# Reshaping an antibody Fv against NADH dehydrogenase

Our target is NADH dehydrogenase from Spirochaetales, possibly a single domain of it: MTTITVCMGSSCYSKGNSQNAEIIQRFIKNNNLTDTVVVKGSLCSEQCKLGPNIKINDKFFSNVLPETIEGLLERELGINK

We start from this Fv, with its heavy (HC) and light (LC) chains each numbered sequentially: VH: QVQLVQSGAEVKKPGASVKVSCKGSGYTFTDGYIHWVRQAPGQRLEWIGEIDPKDGDTKYNQKFKGRVTLTVDISASTAYMELSSLRSEDTAVYYCARSLIKGFPAFDIWGQGTLVTVSS VL: DVVMTQSPLSLPVTPGEPASISCRSSQSLVGSDGSNKLNWYLQKPGQSPQLLIYGAFILESGVPDRFSGSGSGTDFTLKISRVEAEDVGVYYCMQHHQTPYTFGQGTKVEIK

This is the structural model for those sequences.
Amino acid sequence: MTTITVCMGSSCYSKGNSQNAEIIQRFIKNNNLTDTVVVKGSLCSEQCKLGPNIKINDKFFSNVLPETIEGLLERELGINK
Amino acid sequence: QVQLVQSGAEVKKPGASVKVSCKGSGYTFTDGYIHWVRQAPGQRLEWIGEIDPKDGDTKYNQKFKGRVTLTVDISASTAYMELSSLRSEDTAVYYCARSLIKGFPAFDIWGQGTLVTVSS
Amino acid sequence: DVVMTQSPLSLPVTPGEPASISCRSSQSLVGSDGSNKLNWYLQKPGQSPQLLIYGAFILESGVPDRFSGSGSGTDFTLKISRVEAEDVGVYYCMQHHQTPYTFGQGTKVEIK
Repeated sequence: MTTITVCMGSSCYSKGNSQNAEIIQRFIKNNNLTDTVVVKGSLCSEQCKLGPNIKINDKFFSNVLPETIEGLLERELGINK
Repeated sequence: QVQLVQSGAEVKKPGASVKVSCKGSGYTFTDGYIHWVRQAPGQRLEWIGEIDPKDGDTKYNQKFKGRVTLTVDISASTAYMELSSLRSEDTAVYYCARSLIKGFPAFDIWGQGTLVTVSS
Repeated sequence: DVVMTQSPLSLPVTPGEPASISCRSSQSLVGSDGSNKLNWYLQKPGQSPQLLIYGAFILESGVPDRFSGSGSGTDFTLKISRVEAEDVGVYYCMQHHQTPYTFGQGTKVEIK
């Protein structure tokens, strides 16, 4: 089970994590990962200003943009094209 | 620990007013909105309104038009809901709830509820 | 007001079996940012409601992974993959796309 945590603090949310959350969900559906990946929300850590922030299991990623998040997901979840 | 603690149960007569308090602790009170939600016996939850403790800005469910007032006392970390011109159908459990995401109300912490009974 | 309609209104279950709850809105809940303005709450007997899911699919902290949410627009579903005794209570969907924020009728989940 892989956990993707989306920072839901107001700064991260308004900077693009609302879009990122929808992209993550669509990626999970399109790759048949609904049984192996869960999306959780988190109120910001002290690093909100580096946002938008996403955590995949224990790995923390800052400044994650909607334009780049699919590549990040492919790499971190081991999805080959 | 983050919590919202509400004032005790009230019994009122029709036409009276009630003021329920909601004290926040364990977090910075101005970081989120306080919402008020009620539940009449056996009925669904009903949103009453919200207040931003930072500036006192409010939104109200128009169903309660002119009868509800939401206020805050920042120094006491306490929100208040006053409902006037009470009727028997206002008998309900009244909850306060917090949301931390501006423009995205997810009520992550709820008070324990305050029973308001309106009877003659 | 946006009308929220849940089905079923009563859902008796055997522990270990799956459960599914439907919520429909009278208009689209998709905001300008593409997110669905739909939350799920559980009210256990004698307790205040607790947040389970927000944004249609995002689990609140501390919510078990057996809970999941799906759907978009006007049709939404909450699923419990294996019901446990602690899952009994009334489940509510809530829209926050526009004020007043409105709840469904509730779905009472109980052990049969």

Every structure here is modeled, so each effect on binding is a prediction rather than a measurement.

## LC I58Y

We begin in CDR-L2 with LC I58Y, which the calculation strongly disfavors. The original isoleucine rests against target Met8 and Lys40. With tyrosine, the complex has no reliable predicted arrangement, so we can only suspect that the ring is too bulky. The starting design remains the parent sequence, the one we build on.

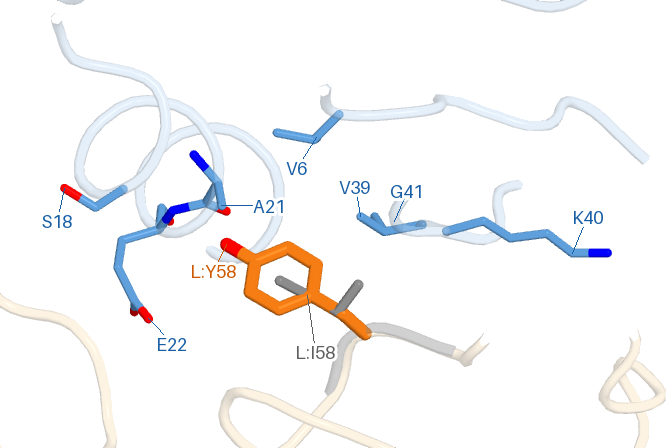
LC I58Y laid onto the earlier pose near target Val6, Ala21 and Lys40, with the old side chain gray, the new one orange and target residues blue. In every panel, a dashed line is a polar contact in that particular model; a bond that most other predictions lack is treated as absent in the text.

## LC I58L

At the same position, LC I58L is strongly favored. Leucine keeps target Met8 and Lys40 and also reaches Val6 and Gly41. The volume is unchanged, so moving the branch one carbon outward probably improves the fit. Although LC Ser35 loses a hydrogen bond to target Tyr13 and LC Leu59 leaves target Val38, this design becomes the parent sequence.

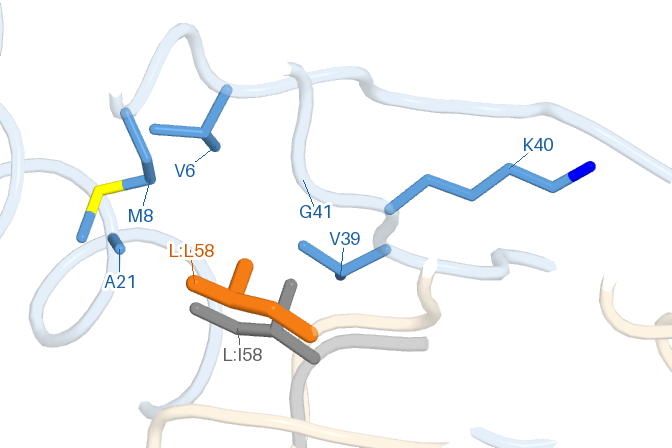
LC I58L among target Val6, Met8, Lys40 and Gly41.

## HC G103R

Over in CDR-H3, HC G103R leaves the prediction essentially unchanged. Glycine only grazes target Tyr13, and arginine, for all its length and charge, does no more. We keep glycine.

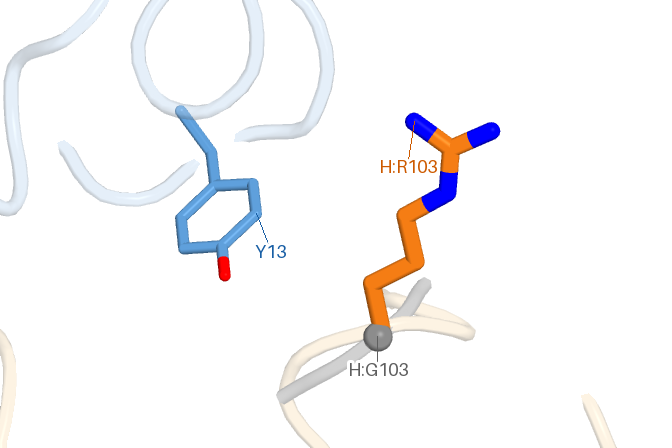
HC G103R beside target Tyr13.

## LC F57M

Back in CDR-L2, the calculation disfavors LC F57M. Phenylalanine spans Ala21, Glu22 and Gln25 on a target helix and Val39 on a target strand. Methionine holds only Ala21 and Gln25, suggesting that a flexible chain covers this surface less well than a ring. HC Leu100 also loses contact with target Ser10 and Leu43. Phenylalanine stays.

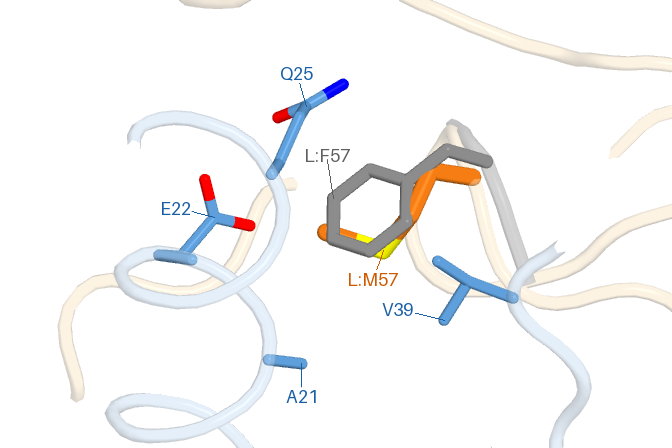
LC F57M with target Ala21, Glu22, Gln25 and Val39.

## HC F104L

Now take HC F104L in CDR-H3, which is favored and joins the parent sequence. Both side chains lie against target Met8 and Tyr13, so a ring seems unnecessary here. Nearby, HC Ile101 gains contact with target Ser10, while HC Leu100 loses its backbone hydrogen bond to that serine. The loop may settle better around leucine, but the contacts offer no clear explanation.

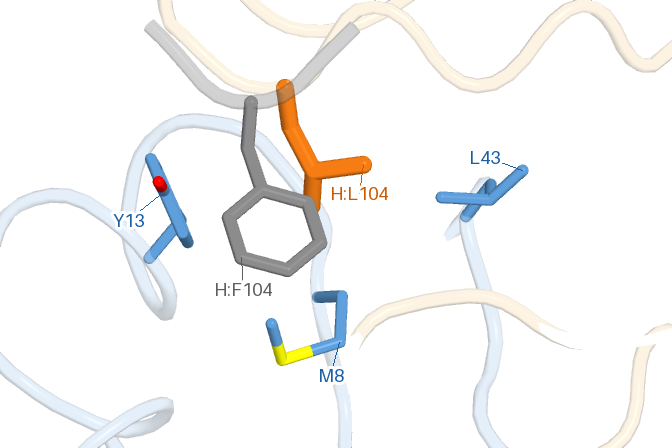
HC F104L with target Met8, Tyr13 and Leu43.

## LC F57L

The design carrying LC F57L is disfavored. Leucine retains target Ala21, Gln25 and Val39 but gives up Glu22. New hydrogen bonds, from LC Asn36 to target Glu22 and from the LC Gly71 backbone to target Gln25, apparently cannot make up for the ring. The parent sequence stands.

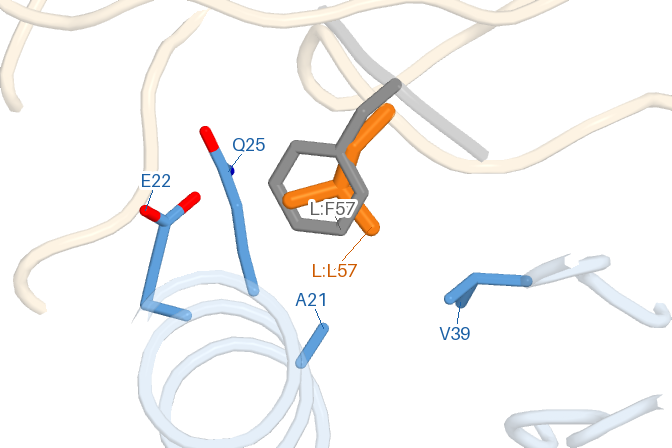
LC F57L beside target Ala21, Glu22, Gln25 and Val39.

## HC G103S

The calculation disfavors HC G103S, so we retain glycine. In the current parent sequence, this glycine's backbone hydrogen-bonds to target Tyr13. Serine trades that bond for packing, and HC Ile101 loses its own contact with the tyrosine, although LC Asp33 gains a hydrogen bond to it. Recall that arginine is neutral here before HC F104L, when the backbone bond is absent. A side chain may become costly only once the loop makes that bond.

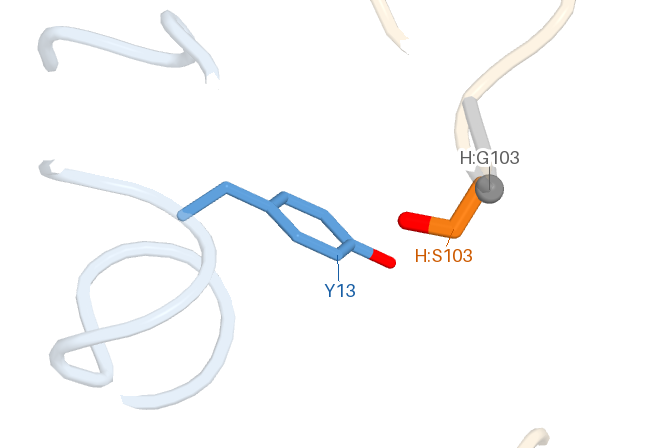
HC G103S next to target Tyr13.

## LC Y54E

In the framework, LC Y54E is strongly disfavored. The tyrosine lies against target Met8, Gly41 and Leu43 and hydrogen-bonds to the target backbone at Gly41 and Ser42. Glutamate yields no dependable model of the complex, plausibly because it removes the ring and brings charge to a largely nonpolar patch. We set it aside.

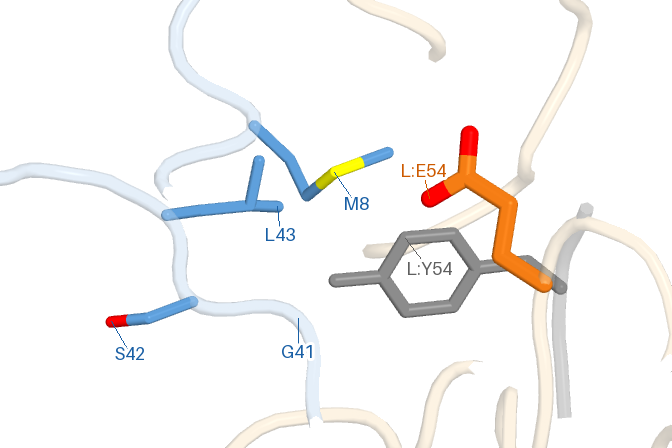
LC Y54E with target Met8, Gly41, Ser42 and Leu43.

## HC L104I

Returning to CDR-H3, we find HC L104I strongly disfavored. Isoleucine keeps target Tyr13 but loses Met8. HC Ile101 shifts from target Gly9 and Ser10 to Leu43, and HC Gly103 loses its hydrogen bond to target Tyr13, while LC Asp33 gains one. Branching next to the backbone seems to disturb the loop, so leucine stays.

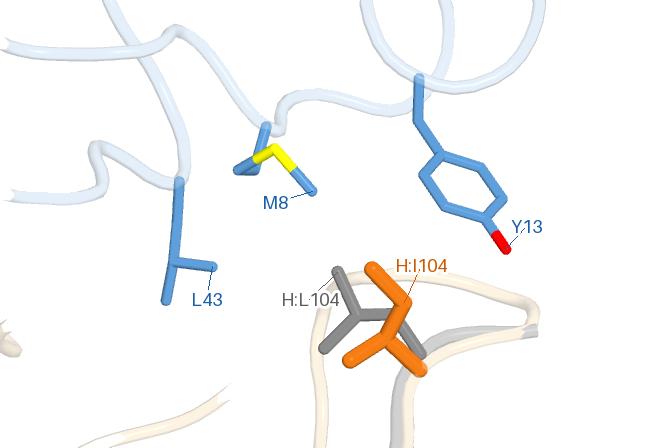
HC L104I near target Met8, Tyr13 and Leu43.

## LC Y54N

The replacement LC Y54N is strongly disfavored by the calculation, and we keep tyrosine. Like glutamate, asparagine leaves the Fv without a trustworthy placement. Because it is neutral, charge alone cannot explain both results. More likely, neither residue can both cover target Met8 and Leu43 and reach the target backbone as tyrosine does.

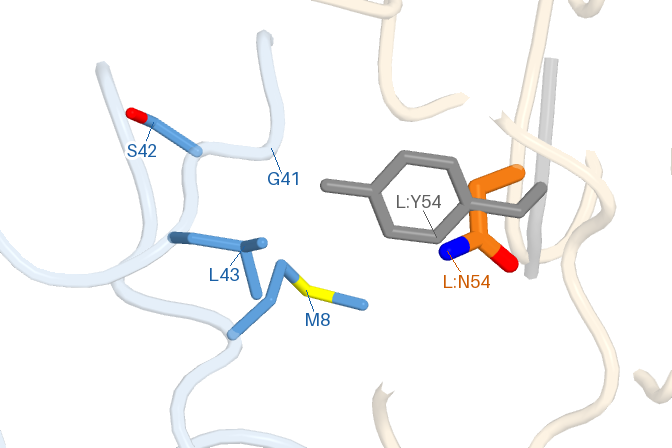
LC Y54N among target Met8, Gly41, Ser42 and Leu43.

## LC G34R

In CDR-L1, LC G34R is neither favored nor disfavored. You might expect a salt bridge to target Glu22, but arginine, like glycine, merely brushes it. HC Asp108 loses contact with target Leu43 at no evident cost, and the parent sequence is unchanged.

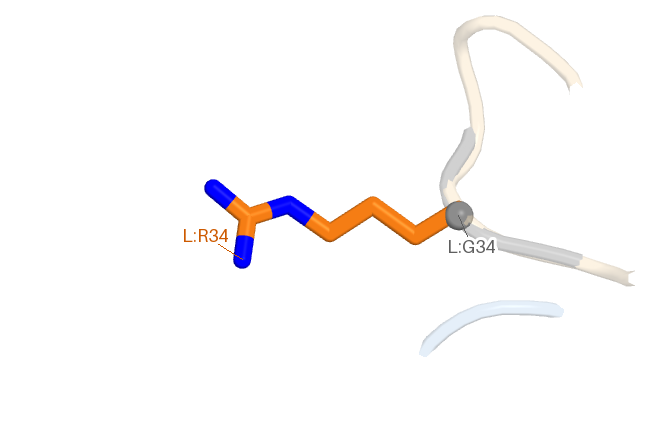
A close view of LC G34R.

## HC L100W

The calculation disfavors HC L100W in CDR-H3. Leucine only skims target Ser10 and Leu43, whereas tryptophan settles against Leu43. However, HC Leu104 loses target Met8, so the added bulk may buy one contact at the price of a more useful one. We keep leucine.

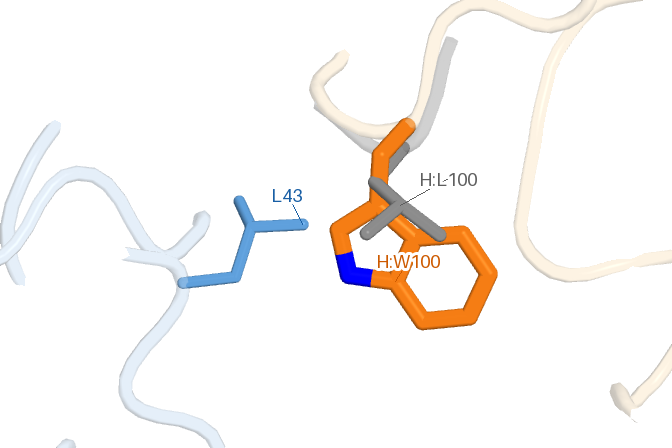
HC L100W beside target Leu43.

## LC F57I

With LC F57I, the design is disfavored, and phenylalanine remains. Isoleucine holds target Ala21 and Gln25 but loses Glu22 and Val39, while LC Asn36 and LC Gly71 gain the same hydrogen bonds as with LC F57L. Notice that methionine, leucine and isoleucine all lose the packing against target Glu22, which points to the ring's breadth as the useful feature.

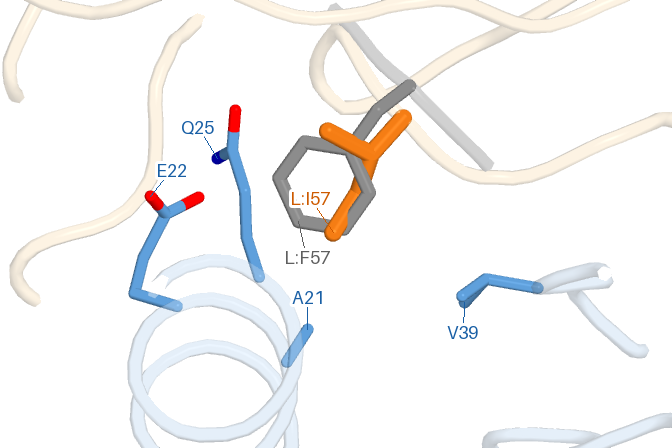
LC F57I near target Ala21, Glu22, Gln25 and Val39.

## LC K37L

The calculation is indifferent to LC K37L in CDR-L1. Lysine hydrogen-bonds to target Tyr13, while leucine makes no lasting contact. That bond seems to add little, perhaps because water serves lysine about as well. We do not carry the replacement forward.

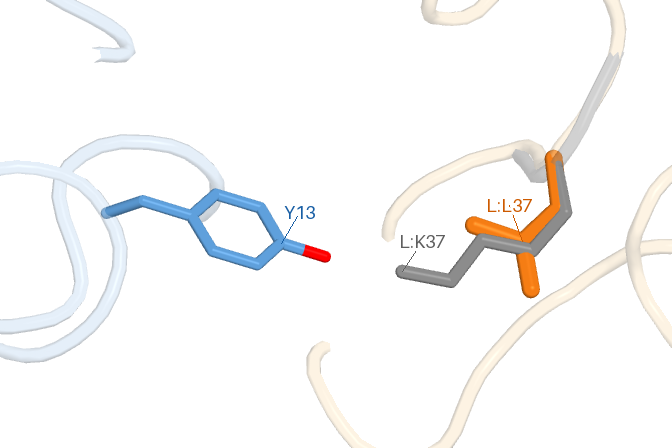
LC K37L with target Tyr13.

## HC G103I

HC G103I comes out disfavored. Like serine, isoleucine exchanges the backbone hydrogen bond to target Tyr13 for packing, and HC Ile101 loses that tyrosine. Added hydrogen bonds, from LC Asp33 to target Tyr13 and from the LC Asn36 backbone to target Glu22, do not compensate. This version of the loop appears to need glycine's freedom, and we keep it.

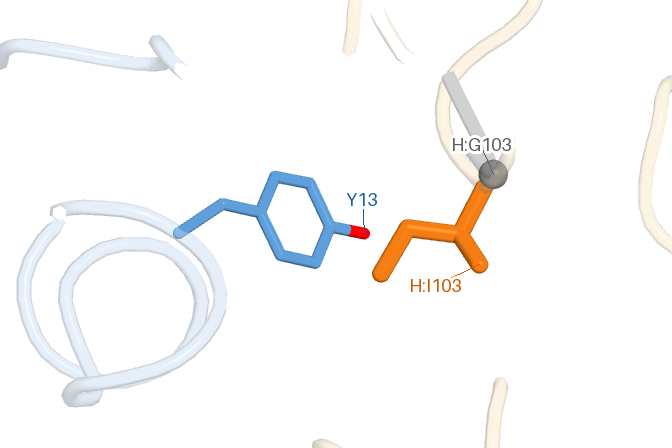
HC G103I alongside target Tyr13.

## HC I101F

Nearby in CDR-H3, HC I101F makes no appreciable difference to the prediction. Phenylalanine meets target Gly9, Ser10 and Tyr13 just as isoleucine does, so extra nonpolar bulk seems to offer this target loop nothing. The parent sequence stays as it is.

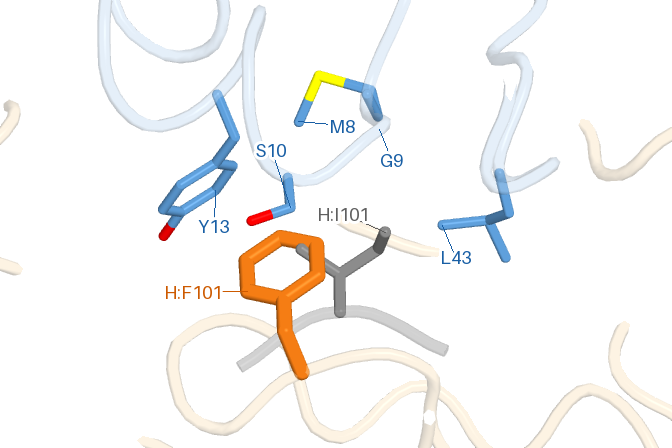
HC I101F with target Met8, Gly9, Ser10 and Tyr13.

## HC I101T

At the same position, HC I101T is favored by the calculation and enters the parent sequence. Threonine gives up target Ser10, keeps Gly9 and Tyr13, and adds a hydrogen bond to the backbone of target Met8. Its hydroxyl probably supplies a polar partner that neither isoleucine nor phenylalanine can. LC Leu58 also gains contact with target Ala21, which may contribute.

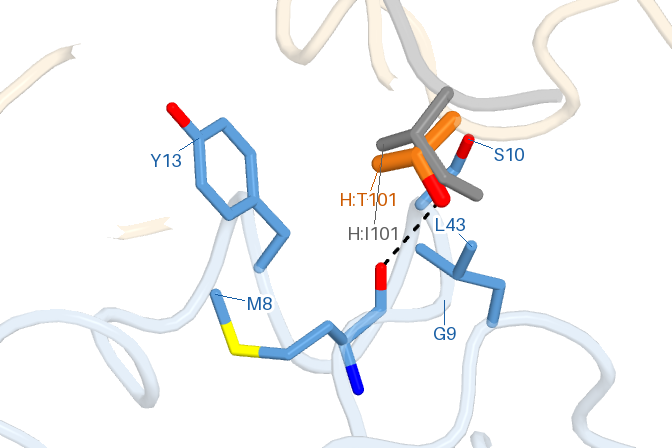
HC I101T among target Met8, Gly9, Ser10 and Tyr13.

## LC I58L, HC F104L and HC I101T together

The best design carries these three replacements and is strongly favored over the start, with a confidently modeled interface: VH: QVQLVQSGAEVKKPGASVKVSCKGSGYTFTDGYIHWVRQAPGQRLEWIGEIDPKDGDTKYNQKFKGRVTLTVDISASTAYMELSSLRSEDTAVYYCARSLTKGLPAFDIWGQGTLVTVSS VL: DVVMTQSPLSLPVTPGEPASISCRSSQSLVGSDGSNKLNWYLQKPGQSPQLLIYGAFLLESGVPDRFSGSGSGTDFTLKISRVEAEDVGVYYCMQHHQTPYTFGQGTKVEIK

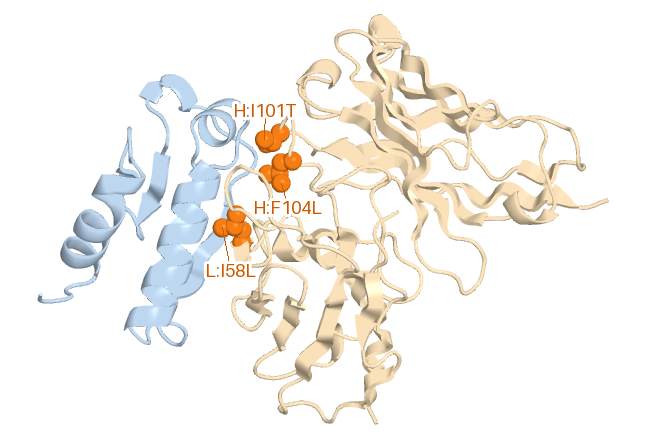
The whole final complex, with the target pale blue, the binder pale orange and the side chains changed by LC I58L, HC F104L and HC I101T as orange spheres.

So what does this target want? The predictions favor well-fitted nonpolar packing around target Met8, supplied by LC Tyr54, LC Leu58 and HC Leu104. Both leucines are strongly preferred to isoleucine. Aromatic rings are favored at LC Tyr54, which also hydrogen-bonds to the target backbone, and at LC Phe57, which bridges helix and strand. LC Leu59 adds backbone pairing with target Val39 and Gly41, although no replacement tests it.

Along the target stretch from Met8 to Tyr13, the predictions favor a small hydroxyl-bearing side chain at HC position 101 and, alongside HC Leu104, glycine at HC position 103. They argue against large rings at LC position 58 or HC position 100, shorter polar residues at LC position 54, and nonaromatic chains at LC position 57. Arginine at the lightly touching sites tried brings no predicted gain in binding.